Interviewer: The target is the daunorubicin/doxorubicin resistance ATP-binding protein DrrA from Candidatus Hydrogenedentes.

Target sequence: MTDTALVELRGVCKEFSTSHVLPVDEETRKRRLFKKKVVCAADNISFSIAPGEIFGLLGPNGAGKTTAVKMISGLVRPDAGQAFVKGLNVEKKRRQILRHVGVVLEGTRTSLWPLTPFENLVYYGMLKDVRGSVLKERAHDLLDFIGLQDKKNVQVRRLSRGQKQKLAICIAMIADPLVLLLDEPTTGLDVQSSRAIKDKVREITREQGRSVLVTTHDMHVAQELCDRIAIINHGKLIACRPTDSLLEVFSEQVFAFRLDRRVPLDLFSGIPGIIKSEYEGSEEPELVFQLVGEQQDLRSEALYKIIRIFEEQKCLLRSVSQRKQNLESIFLRLTSDDPDADVLKKGNTCLSS

Starting minibinder: NRKIVKALIEIVEMLMERFPDDKDVIEELMEEVKGDSSPKDVILDIHDYLYDVISEFIEDDDDDDDEIEFYDSIKMVLFSLLLAIFKEEKQ

In silico complex, binder last:
């Protein structure tokens, strides 16, 4: 545990019984029937968020992202482990941490749709003990900051989806929190609205000094916004690294050569710039090289040497393809139990540094 | 104050009937209503419970209109109770 962490999850576990809406009984049709399933939503998850950081929690739907947000915000109690905000145990000091944490959950109706944006901000501010002229002044300032001042007196139901999302962020900010937890903040938005939300997340962090946790299943969002990314799947933390470090490790250039016959792999031993070589496929040999990403001269020389060896072996080169590496491919490798992904797990640190 | 607490008890009773699978959590809310917690803190805790539940439930099928109406009606009652609390505090 470091004294510099604003948010810390320490070995948290959570299982849920999920309810299903069963077919209505033909005689009653007014009774709702539930069937429970047990879902493991968090399995010994540990990570921390530094002050002023945009921290990304990346994973598929159902991976445990929303549950982690709910445990940090005190909406859900962990079955084991602990969550801390500003050094306060969330379970023991829930009312104190509510003033430090703002939360926006995905796909929910955060706002009261019959009310205006201003009335919503006043309501939620009162719930969080924001009082008097400070409350109204802050509500006005937030609506101006987010670009909704001209909608101040319009019912929320009449707002676009992007405008509703902007209001949800304002509501989460009314108590002047140290950290915002944004669950899928751009999902379902058009391009312009999504860009606007991303820009505001940067302003909140860079200009106002707050920390932000963003959950997403969209690799472009994580890559664009986040300083550090934690990858989560089936309730387990798979990887956690600075975004640039993660992209650099997977910036390796992968080239596939389709050949008429196999050549011995030991012919490529010792060539600088080759990280790994292996054959793929069973019908026609496809020799795959992982080459260094950033050392362009070394990569070029390795490619020339590989091709010269094919030439010397009188091997027919049927095709060459380059496989792109990006955060999407990294995510797919890590969530598919790819053996190469284990290297990244060994070097993981989820604590801020 | 007694009227506000009575209304909160009725709200928690409605939640117990509506979400019987959440009995343990809702009983904690009832203990809070009847205990030493301020009515404002109870309103906050009920609101947080609804926020958690609605986040899980809205991704279900097309029966959402009745659920949305239920949540909106409860939230509007909570809003009215909060306003009443602030009026009493000024007096």
């Amino acid at each position: 545990m470091t004294d510099t962490a604003l948010v810390e999850l320490r070995g948290v576990c959570k299982e849920f019984s999920t309810s299903h809406v069963l077919p209505v009984d033909e005689e009653t049709r007014k009774r709702r029937l539930f069937k429970k399933k047990v879902v493991c939503a968090a399995d010994n998850i540990s990570f921390s968020i530094a002050p002023g950081e945009i921290f990304g929690l990346l994973g598929p739907n159902g991976a445990g992202k929303t549950t982690a947000v709910k445990m940090i915000s005190g909406l859900v109690r962990p079955d084991a482990g602990q969550a801390f905000v500003k050094g306060l145990n969330v379970e023991k000091k829930r009312r104190q941490i509510l003033r430090h944490v703002g939360v926006v959950l995905e796909g929910t109706r955060t706002s009261l749709w019959p009310l205006t944006p201003f009335e919503n901000l006043v309501y939620y501010g009162m719930l969080k003990d924001v009082r008097g002229s400070v409350l109204k002044e802050r509500a006005h300032d937030l609506l101006d900051f987010i670009g909704l001042q001209d909608k101040k007196n319009v019912q929320v139901r009449r707002l676009s989806r992007g405008q509703k999302q902007k209001l949800a962020i304002c509501i989460a900010m009314i108590a002047d929190p140290l950290v915002l937890l944004l669950d899928e903040p751009t999902t379902g938005l058009d391009v312009q609205s999504s860009r606007a939300i991303k820009d505001k997340v940067r302003e909140i962090t860079r200009e106002q000094g707050r920390s932000v946790l963003v959950t997403t299943h969209d690799m472009h969002v994580a890559q664009e916004l986040c300083d550090r990314i934690a990858i989560i799947n089936h309730g387990k933390l798979i990887a956690c690294r600075p975004t640039d470090s993660l992209l650099e490790v997977f910036s390796e250039q992968v080239f596939a050569f389709r050949l008429d016959r196999r050549v011995p792999l030991d012919l490529f031993s010792g060539i600088p710039g080759i990280i790994k070589s292996e054959y793929e496929g069973s019908e026609e040999p496809e020799l795959v090289f992982q080459l260094v990403g950033e050392q362009q001269d070394l990569r070029s020389e390795a490619l020339y040497k590989i091709i010269r060896i094919f030439e010397e072996q009188k091997c027919l080169l049927r095709s060459v393809s380059q496989r792109k590496q990006n955060l999407e491919s990294i995510f797919l490798r890590l969530t598919s139990d790819d053996p190469d992904a284990d290297v990244l797990k060994k070097g993981n640190t989820c604590l801020s540094s | 104050n007694r009227k506000i607490v009575k209304a909160l008890i009725e709200i928690v009773e409605m939640l117990m009937e509506r979400f019987p699978d959440d009995k343990d959590v809702i009983e904690e809310l009832m203990e809070e209503v009847k205990g030493d917690s301020s009515p404002k803190d109870v309103i906050l805790d009920i609101h947080d419970y609804l926020y958690d539940v609605i986040s899980e439930f809205i991704e279900d099928d097309d029966d959402d209109d009745d659920e949305i109406e239920f949540y909106d009606s409860i939230k509007m009652v909570l809003f009215s109770l909060l306003l009443a609390i602030f009026k009493e505090e000024k007096q």

Designer: All structures and binding outcomes here are computer predictions, not measurements.

Interviewer: The first step changes the binder by I43L+Y51W+F57W. What happens?

Designer: Predicted affinity decreases sharply, so the starting design remains the parent sequence. In binder helix 3, Y51 hydrogen-bonds to target T110 and the backbone of L105. Tryptophan lies against that patch but loses those bonds, while L43 only grazes target L127. W57 gains contact with target R109, which apparently cannot compensate.

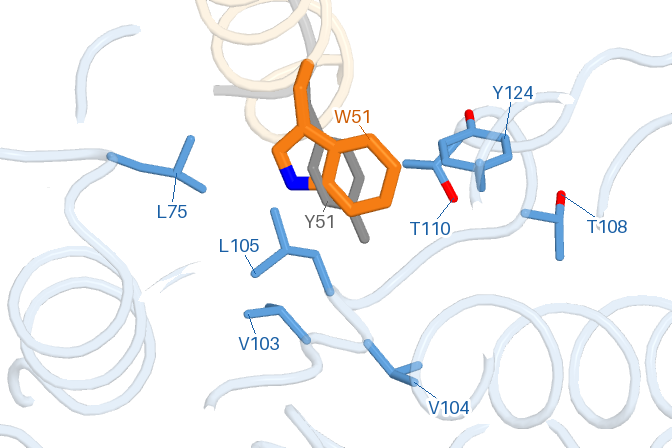
Y51W near target L75, L105, T110 and Y124, with the old side chain gray, the new one orange and target residues blue. Each close-up shows one of several predicted models, with close polar atoms joined by dashes; the discussion ignores those that don't recur across predictions.

Interviewer: What about D21G+Y51F+M76P?

Designer: This is predicted to destabilize the complex severely, with no reliable binding arrangement. Glycine removes the loop side chain that bonded to target S19, and phenylalanine lacks the hydroxyl of Y51. Proline, replacing a methionine against target L115, may also disrupt binder helix 4.

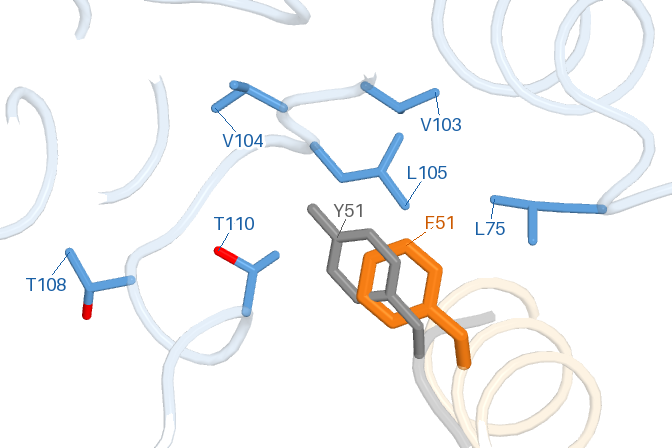
Y51F beside target L75, L105, T108 and T110.

Interviewer: And K40Y+H47D+D52R+E59M?

Designer: Predicted affinity increases, and this becomes the parent sequence. The binder shifts position. Y40 trades a salt bridge with target D129 for hydrogen bonds to the backbone of M126, L127 and D129. D47 hydrogen-bonds to target Y123, where histidine bonded to Y124. R52 gives up aspartate's salt bridge with target K70 and rests against L75, while M59 just brushes target G107. The new hydrogen bonds plausibly help, but no change is isolated.

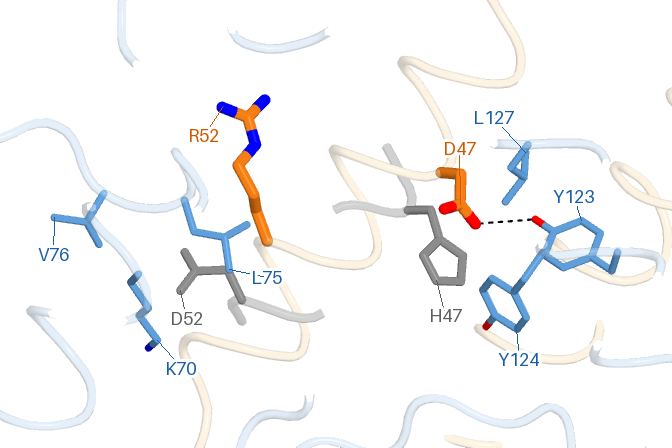
H47D and D52R with target K70, L75, Y123, Y124 and L127.

Interviewer: How does R52F+S55R fare?

Designer: There is a large decrease in predicted affinity. F52 still meets target L75, but R55 loses serine's backbone hydrogen bond to target K70, and binder Y51 leaves target T108. A long, positive side chain may fit poorly so near target R109.

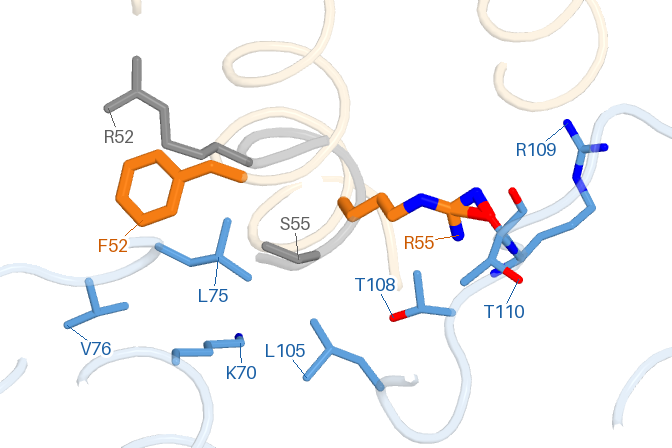
S55R and R52F near target K70, L75, R109 and T110.

Interviewer: Next is D41S+D45S+D72G+F86Y.

Designer: That is predicted to destabilize the complex greatly. Binder D41 and D45 both form salt bridges with target R95, and the serines retain only a hydrogen bond from S41. In helix 4, G72 abandons target R109, L112 and P114. Y86 adds a hydrogen bond to target R131, but stripping acids from these arginines probably costs more.

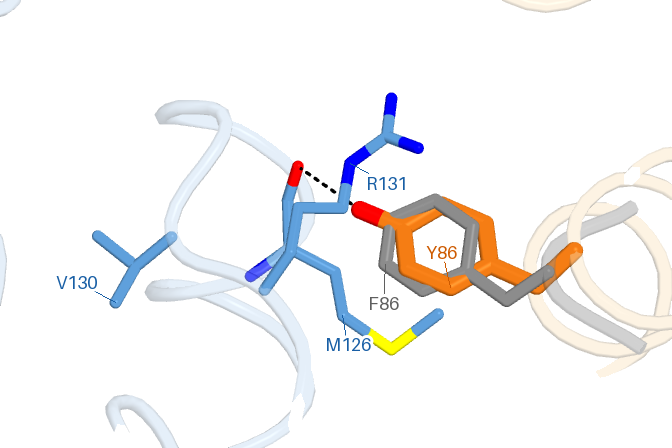
F86Y next to target M126, V130 and R131.

Interviewer: What does I58Q+D65E do?

Designer: Predicted affinity increases, giving a new parent sequence. Q58, in a binder loop, scarcely reaches target G107, and E65 has no lasting contact, so neither directly explains it. Elsewhere, binder D61 settles against target W113 and binder D72 bonds to that residue's backbone, although binder E32 loses its salt bridge with target R95.

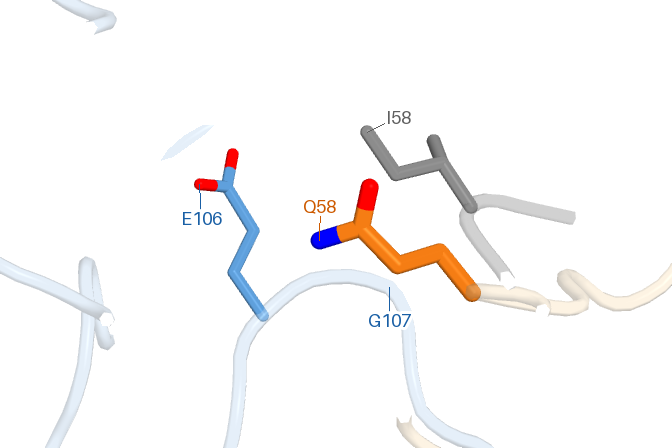
I58Q alongside target E106 and G107.

Interviewer: Then D41W+D47M+Q58N+Y71D?

Designer: Predicted affinity decreases steeply, and the model finds no convincing placement. W41 removes the charge that paired with target R95, and M47 cannot reproduce aspartate's hydrogen bond to target Y123. Binder positions 58 and 71 had only marginal contacts, making the first two changes likelier causes.

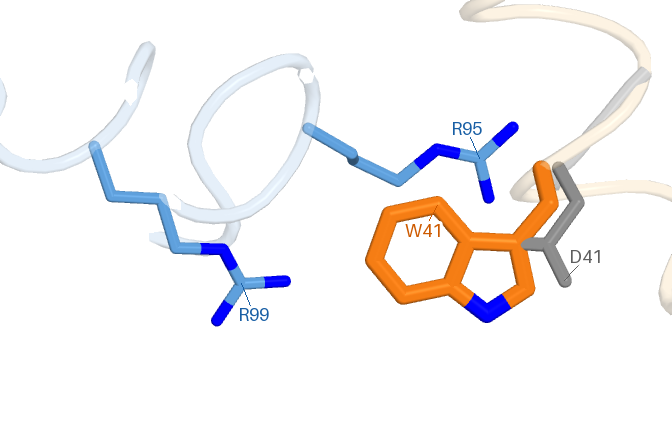
D41W laid onto the earlier design's pose, near target R95 and R99.

Interviewer: What comes of I68L+F79L?

Designer: The pair is predicted to destabilize the complex. In helix 4, F79 spans target L115, V122, Y123 and M126, whereas leucine reaches only Y123. L68 keeps target R109 but loses W113. Both changes preserve hydrophobicity, which suggests that shape and reach matter here.

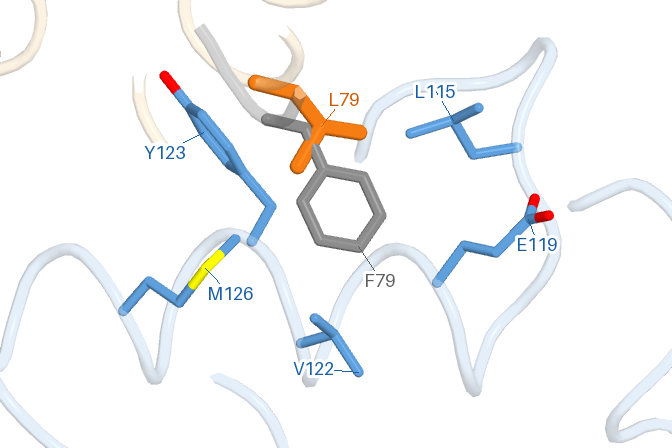
F79L facing target L115, E119, V122, Y123 and M126.

Interviewer: And L44V+M76V+F86E?

Designer: These are predicted to stabilize the complex, and the parent sequence takes all three. V44 keeps target L127 but releases R95, V76 keeps target L115 but releases P114, and E86 keeps target M126 but releases R131. Binder D47 now also nestles against target Y123. Smaller side chains might let the helices seat better, but the contacts offer no clear explanation.

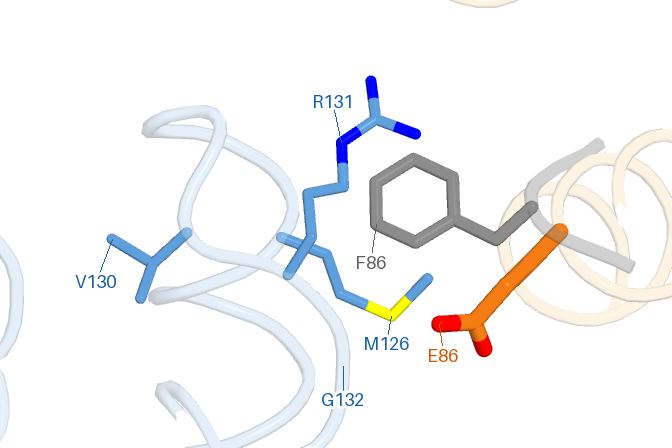
F86E near target M126, R131 and G132.

Interviewer: How about D47W+D72Q+E86L+E89D?

Designer: Predicted affinity decreases a great deal. W47 touches target Y124 and L127 but loses the bond to Y123. Q72 bonds to the target backbone at S111 and W113, yet being neutral, it forfeits the R109 salt bridge. The shorter D89 no longer holds target R131, while L86 still meets target M126. The lost polar pairings are the likely cost.

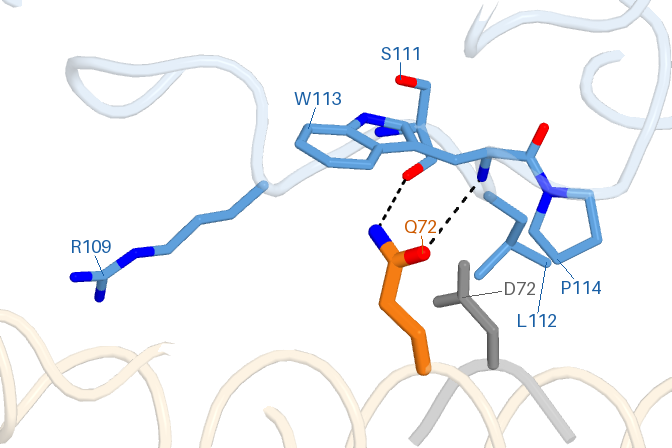
D72Q with target R109, S111, L112, W113 and P114.

Interviewer: What follows from Y40D+D45Q+D60F+K75D?

Designer: The set is predicted to destabilize the complex strongly. D40 exchanges tyrosine's backbone bonds for a salt bridge with target R131, and Q45 lets go of target R95. D75 pairs with target R109 and bonds to target Y123, where lysine bonded to Y124; binder D47 loses Y123. F60 adds loop contact with target T108 and R109. New salt bridges seem a poor trade for the existing network.

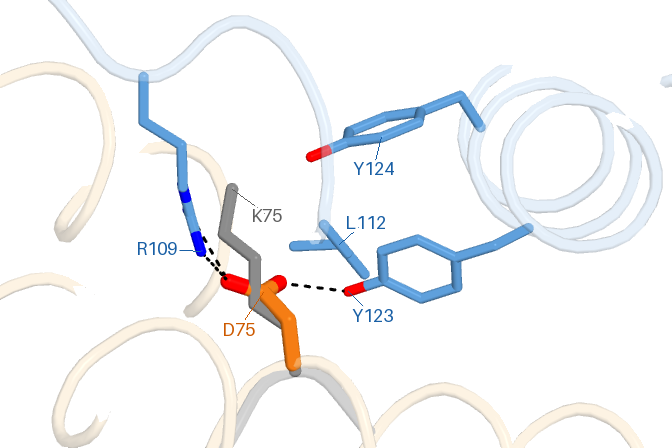
K75D among target R109, L112, Y123 and Y124.

Interviewer: And Y51R+R52N?

Designer: Predicted affinity decreases. R51 keeps target L75 but loses T108 and brings positive charge close to target R94, probably causing repulsion. N52 makes only glancing contact with target L75, where arginine lay against it.

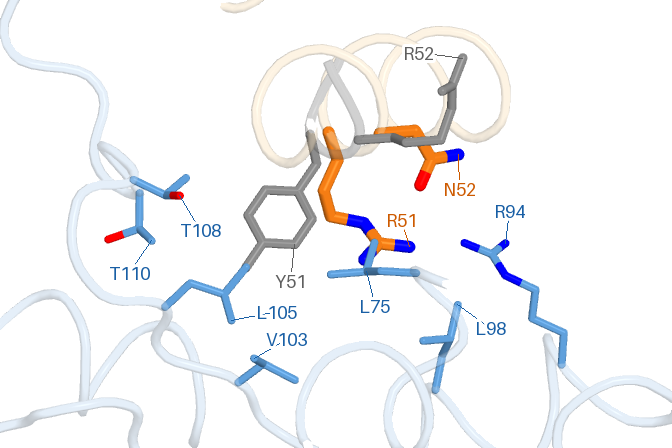
Y51R and R52N near target L75, R94 and T108.

Interviewer: What about M59L+F79Y+E89Y?

Designer: Predicted affinity is essentially unchanged, so the parent sequence stays. Y79 covers the same target residues as phenylalanine: L115, E119, V122 and Y123. L59 gains backbone hydrogen bonds with target G107 and R109, while Y89 loses the salt bridge to target R131. These effects may cancel, or each may be small.

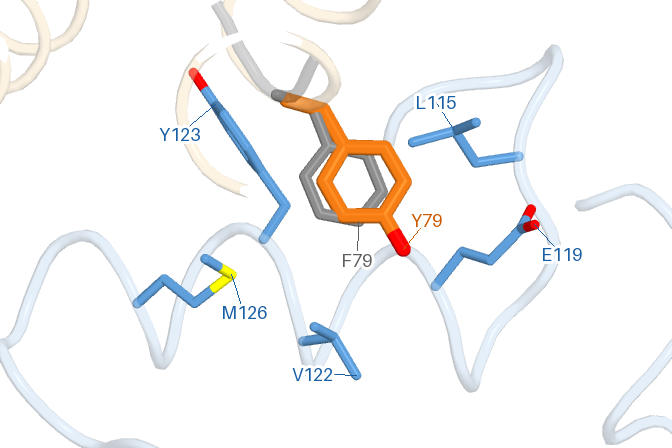
F79Y against target L115, E119, V122 and Y123.

Interviewer: Now D45W+D47I+S55L.

Designer: A heavy decrease in predicted affinity follows, with no dependable model of the complex. Three polar side chains on helix 3 become hydrophobic, removing the means to pair with target R95 and bond to target Y123. Leucine may also crowd the space where S55 lightly touched target K70, L75, L105 and T108.

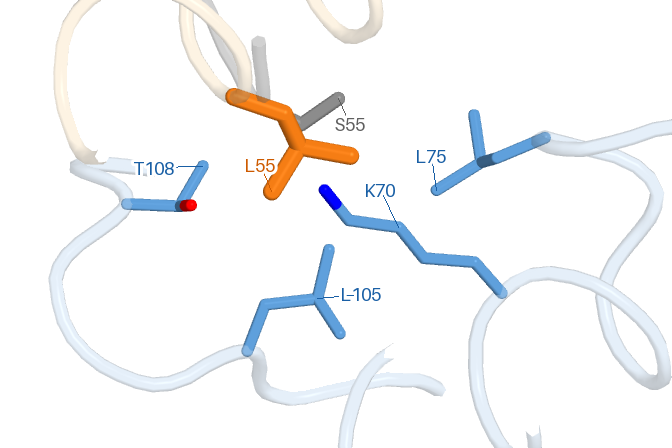
S55L laid onto the earlier design's pose, with target K70, L75, L105 and T108.

Interviewer: What does D47Y+L83S give?

Designer: It is predicted to destabilize the complex substantially. Like tryptophan, Y47 lies against target Y124 and L127 without bonding to Y123, and binder V44 again loses target L127. That suggests a large ring displaces its neighbors. S83 also gives up most of leucine's contact with target M126, so the blame may be shared.

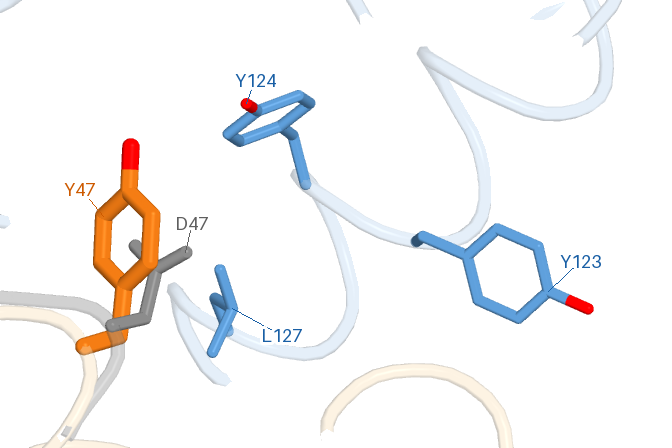
D47Y beside target Y123, Y124 and L127.

Interviewer: And D60E+L78A+F79L?

Designer: Predicted affinity decreases. E60 picks up target G107, and A78 still touches target Y123, but L79 again keeps only Y123, losing L115, E119 and V122. Both leucine variants fare worse while the tyrosine variant holds level, which points toward an aromatic ring at binder position 79.

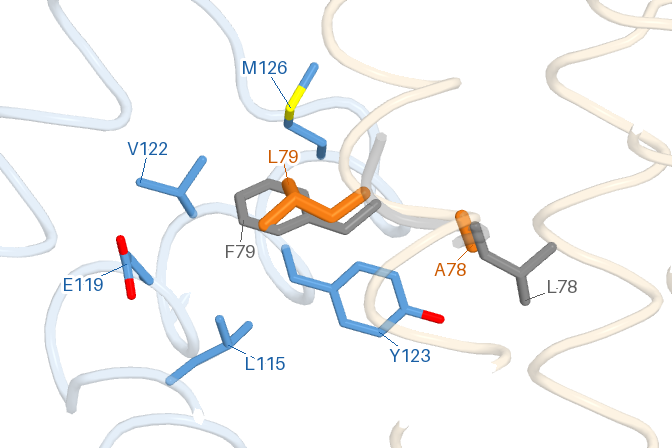
F79L and L78A with target L115, E119, V122 and Y123.

Interviewer: Which design is best overall?

Designer: The one combining K40Y+H47D+D52R+E59M, I58Q+D65E and L44V+M76V+F86E. Its predicted affinity is far above the starting design's, and its modelled interface is confident.

Final sequence: NRKIVKALIEIVEMLMERFPDDKDVIEELMEEVKGDSSPYDVIVDIDDYLYRVISEFQMDDDDDEDEIEFYDSIKVVLFSLLLAIEKEEKQ

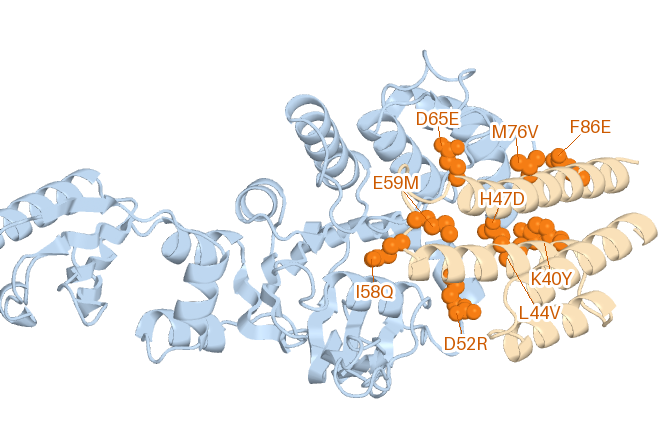
The whole final complex, with the target pale blue, the binder pale orange and side chains that differ from the start as orange spheres.

Interviewer: What does this target want from a binder?

Designer: The predictions favor two helices with hydrophobic contacts bordered by acids, though grouped changes make each preference an inference. On binder helix 4, they favor an aromatic at 79 across target L115, V122 and Y123, with V76, L78, L82 and L83 covering the surface from target L115 to L127. Binder I68 meets target W113, and K75 bonds to target Y124.

On helix 3, they favor Y40 bonding to the target backbone, V44 against target L127, a small hydrogen-bond acceptor such as D47 at target Y123, and Y51 and R52 beside target L75. Binder D45, D48 and D72 pair with target R95, R94 and R109 respectively; the bridge from binder E89 to target R131 looks more negotiable.

The predictions argue against neutralizing binder D41, D45 or D72, putting bulky or hydrophobic residues at 47, enlarging S55, replacing Y51, shrinking F79 or placing proline in helix 4.